# Shaping a minibinder for a head-tail joining protein

A leucine sits at the end of a target helix, with a greasy helical face on one side and an acidic loop on the other. It belongs to a head-tail joining protein from Methylophaga sp., approached here by a three-helix, 84-residue minibinder.

Target: MAIDSSLIDALNTTCVETLGDDEVRINGDLVDAFFHDAYNELGLGVGMESSSPYLELLSSVANSVTSSTAISVSGVNYKAVMPLEPDGTGMTIIRLEEL

Starting binder: SPFEMMKSQLQSIIEGLERSRARVKRRGRPKPIMIARLKRLYSLIEQLEKRVTDPELLALIAEIKAKIQEFIKLAEPVVAAQRQ

All structures here are models, and all binding outcomes are computed from them, not measured. Each round tests one binder mutation against the baseline, the best design so far.

## Helix 1 and the edges of the site

Q: The opening round makes F3W, near the start of helix 1. What follows?

A: Predicted binding is about the same, so the baseline stays. F3 only grazes target M1, and the larger tryptophan finds no lasting partner.

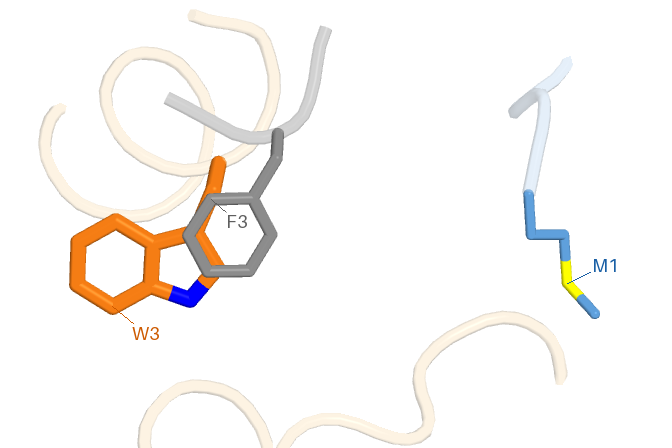
F3W near target M1, with the old side chain gray, the new one orange and target residues blue. Dashes in these pictures mark polar contacts in a single prediction; a bond that most other predictions lack is treated as absent in the text.

Q: How does G16R, midway along helix 1, fare?

A: It is a large predicted gain and becomes the baseline. Glycine, having no side chain, scarcely reaches target L19 and F34. Arginine packs against both and forms a salt bridge with target E56. Its hydrocarbon stem and positive tip seem to suit this mixed surface, outweighing the loss of packing by binder I13 on target C15 and binder L48 on target L11.

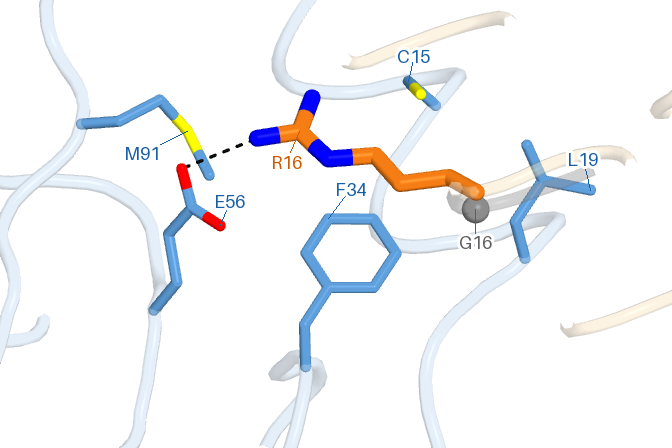
G16R with target C15, L19, F34, E56 and M91.

## Helix 2 along the target helix

Q: What comes of L41Q, in helix 2?

A: The calculation disfavors it, and leucine stays. Both side chains pack on target T14, though binder R40 loses its own contact with T14. A plausible reading is that a polar amide suits this largely nonpolar stretch less well than leucine does.

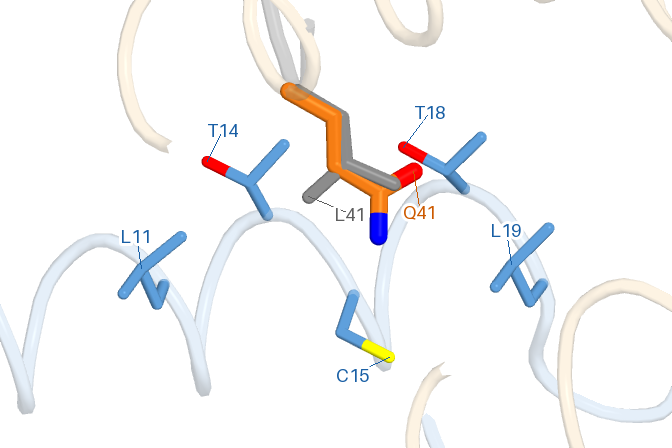
L41Q with target L11, T14, C15, T18 and L19.

Q: And I45W, one turn further along?

A: This is a far poorer predicted binder and is dropped. Tryptophan packs on target L11 as isoleucine does, but the surroundings shift. Binder Q9 gains a hydrogen bond to target T89 and binder L48 regains L11, while binder R16, R37 and L44 lose their packing on target L19, E17 and L7, respectively. The bulky ring probably disturbs how the helices sit together.

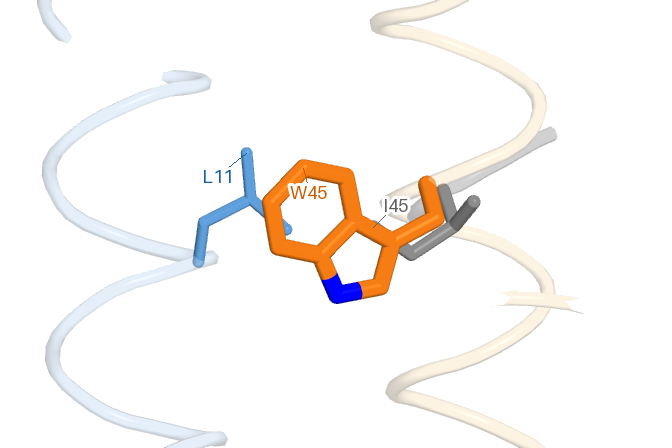
I45W beside target L11.

Q: Where does R40Y, in the same helix, lead?

A: The prediction hardly moves, and arginine stays. Either residue packs on target T14, suggesting that this contact needs no positive charge. Binder I13 recovers target C15, without evident benefit.

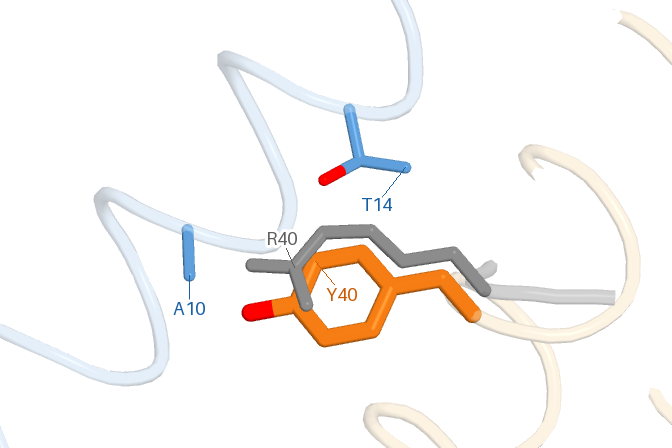
R40Y with target A10 and T14.

## Helix 1 and the neighboring contacts

Q: What does the calculation make of Q9Y, in helix 1?

A: It favors the mutation, which joins G16R in the baseline. In the previous baseline, glutamine only brushes target I8, N12 and T89. Tyrosine packs against them all and hydrogen-bonds to N12, so a broad ring with a polar tip appears to fit this partly polar patch. Packing also returns for binder I13, R23 and L48, on target C15, D21 and L11, respectively.

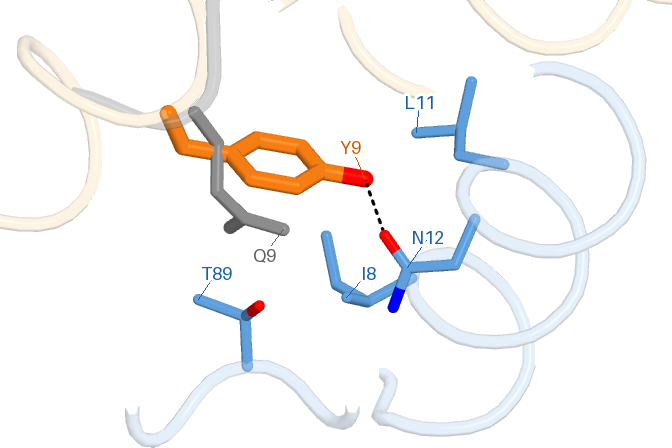
Q9Y with target I8, L11, N12 and T89.

Q: R27E reverses a charge late in helix 1. What is the result?

A: Predicted binding holds level, and the baseline stands. R27 makes only glancing contact with target D22 in this baseline, and glutamate makes no steady contact. With so little engagement, the sign of the charge seems to matter little.

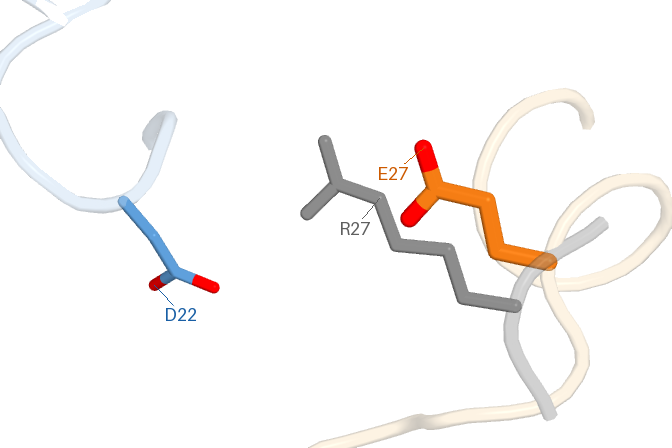
R27E near target D22.

Q: How does F71L, in helix 3, compare?

A: It comes out about even in the calculation and is not kept. Phenylalanine packs on target L19, which the smaller leucine just skims, and binder R23 loses its packing on target D21. The contacts do not explain why these losses cost so little.

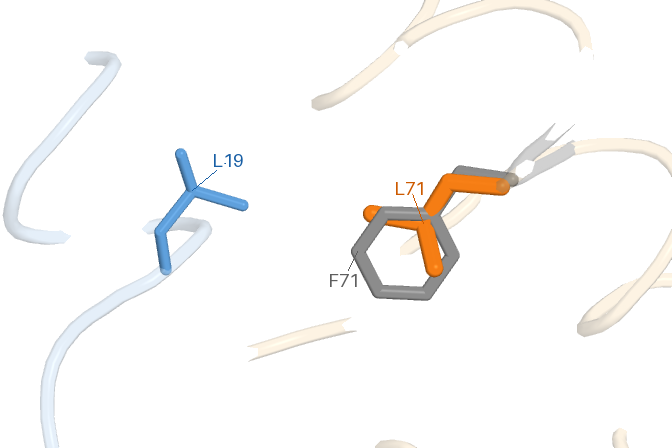
F71L beside target L19.

Q: What about M6L, early in helix 1?

A: The calculation has no clear preference, so methionine stays. Its light touch on target I3 and I8 disappears with leucine, and was probably contributing little.

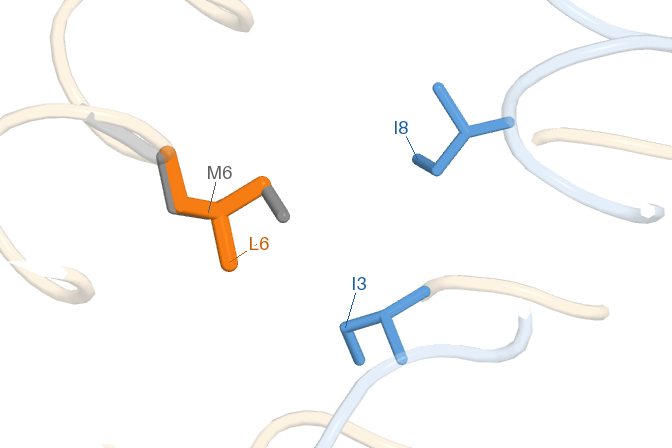
M6L with target I3 and I8.

Q: What happens with K31A, in the loop after helix 1?

A: There is no clear predicted gain or loss, and the baseline remains. Lysine only brushes target D22, and alanine has no steady partner. Binder M6 picks up target M1. As at position 27, a positive charge near D22 appears dispensable.

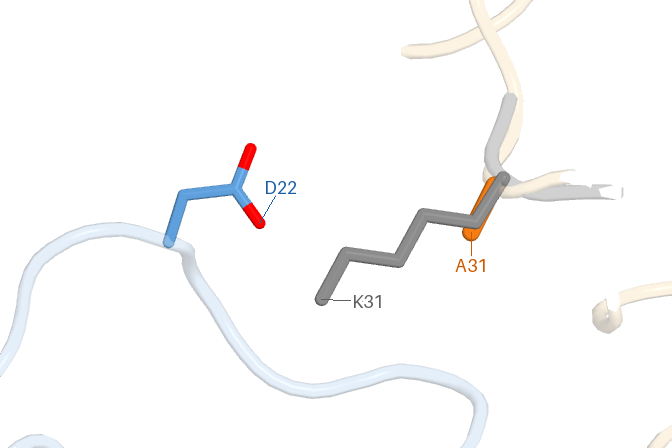
K31A near target D22.

Q: How does Q47M, in helix 2, turn out?

A: It is a comparable predicted binder and is not carried forward. Methionine packs on target L7 just as glutamine does, and binder M6 again picks up target M1. Making this contact greasier seems to add little.

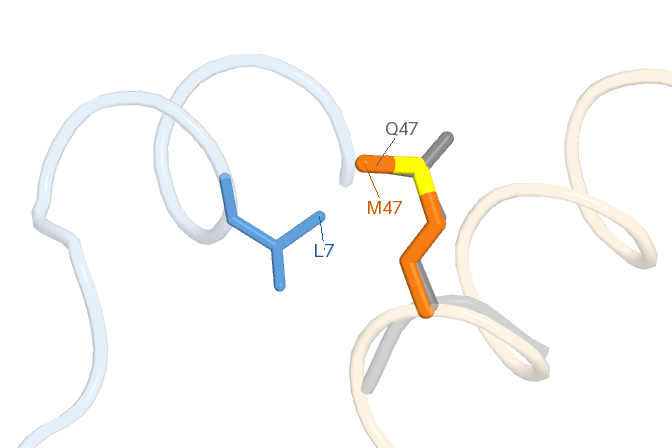
Q47M beside target L7.

Q: Y9S returns to position 9. What is the verdict?

A: A predicted loss, so tyrosine stays. Serine gives up the packing on target I8, N12 and T89 and the hydrogen bond to N12, keeping only a faint touch on T89. Binder M6 gains target I3 and I8, but binder R23 and L48 lose packing on target D21 and L11. Since tyrosine is favored over both serine and glutamine, its reach and broad surface probably matter more than polarity alone.

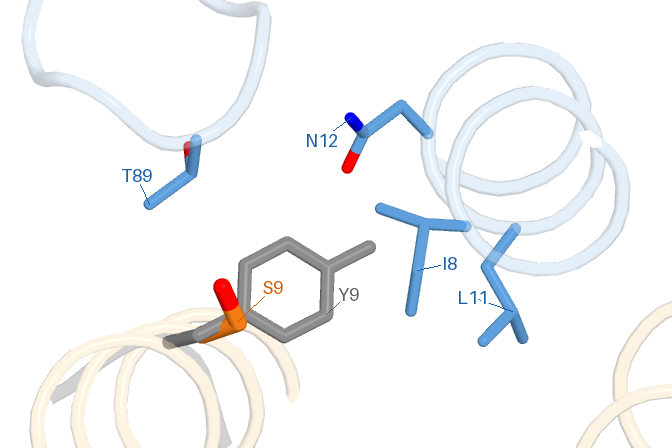
Y9S with target I8, L11, N12 and T89.

## The ends of helix 2 and the middle of helix 1

Q: What does T53S do, in the loop after helix 2?

A: It leaves predicted binding much as it was, and threonine stays. A marginal contact with target M1 vanishes, consistent with this edge bearing little load.

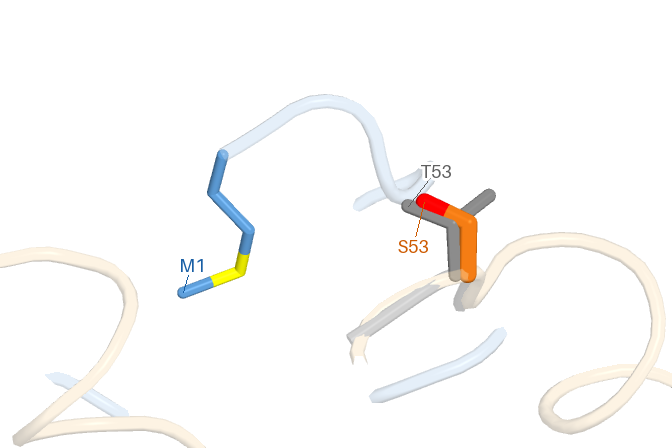
T53S near target M1.

Q: And R51I, late in helix 2?

A: The calculation rates it about equally, so it is set aside. Arginine grazes target M1, I3 and D4, while isoleucine grazes M1 and L7. Neither settles firmly, and binder L48 loses its packing on target L11 at no apparent cost.

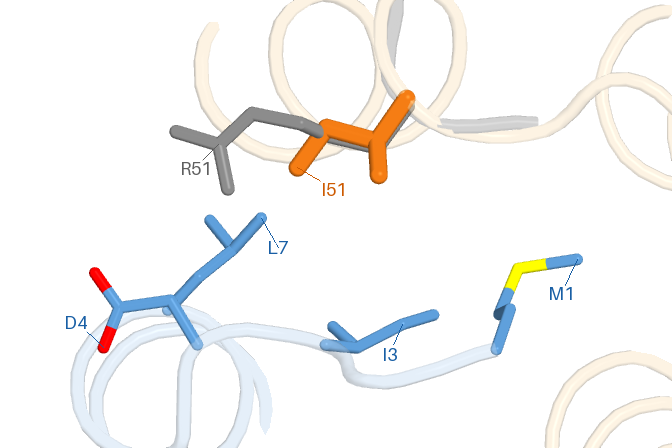
R51I with target M1, I3, D4 and L7.

Q: How does M34L, early in helix 2, fare?

A: Predicted binding is essentially unchanged, and the baseline holds. Both nonpolar side chains only skim target T18.

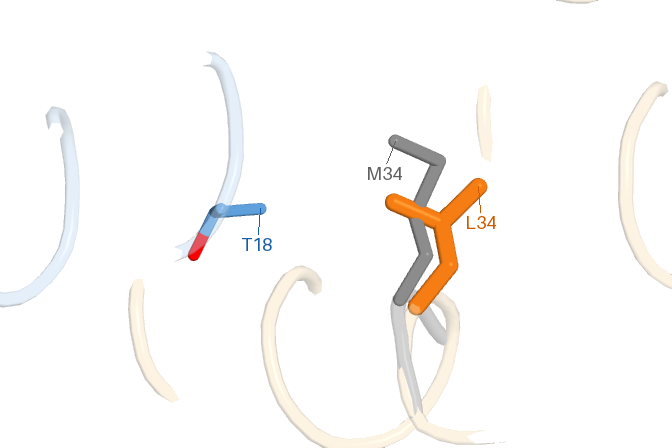
M34L near target T18.

Q: What follows from R16K, back in helix 1?

A: The two are similar predicted binders, and arginine is retained. Lysine preserves both the packing on target F34 and the salt bridge to target E56. This suggests that the advantage over glycine lies in a long, positively charged side chain, which either residue supplies.

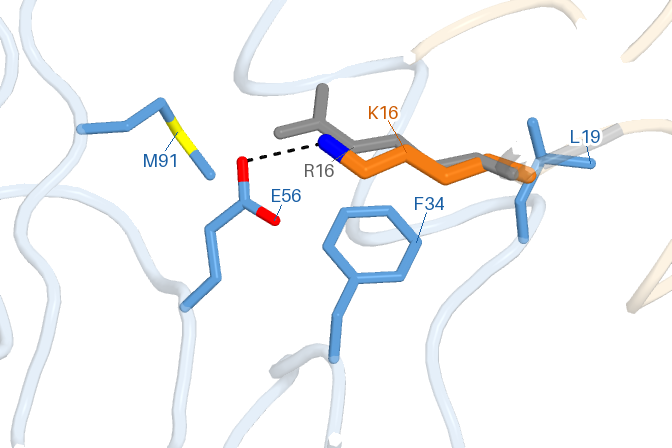
R16K with target L19, F34, E56 and M91.

## The whole interface

The best design carries G16R and Q9Y. It is a far better predicted binder than the starting design, and its interface is modeled with confidence.

Final binder: SPFEMMKSYLQSIIERLERSRARVKRRGRPKPIMIARLKRLYSLIEQLEKRVTDPELLALIAEIKAKIQEFIKLAEPVVAAQRQ

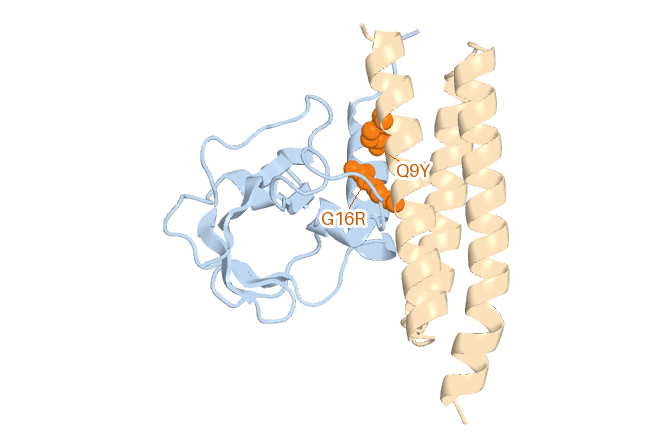
The final complex, with the target pale blue, the binder pale orange and the side chains that differ from the start as orange spheres.

What does this target want? The predictions favor a long, positive side chain at binder position 16, lying against target F34 and reaching E56. At position 9 they favor tyrosine, covering target I8, N12 and T89. Along the target helix they favor leucine over glutamine at 41 and, strongly, isoleucine over tryptophan at 45.

Other modeled contacts go untested. Binder L38, L44 and L48 line the target helix, I13 meets target C15, and L17 and S20 pack on target L19. Binder R19 and R23 form salt bridges with target D21, and R37 hydrogen-bonds to the backbone of target E17. Binder E15 lies near the like-charged target E41, a possible liability.

The swaps tried near target M1 and D22 make little predicted difference. The predictions favor filling positions 9 and 16, while avoiding a polar amide at 41 and a bulky ring at 45.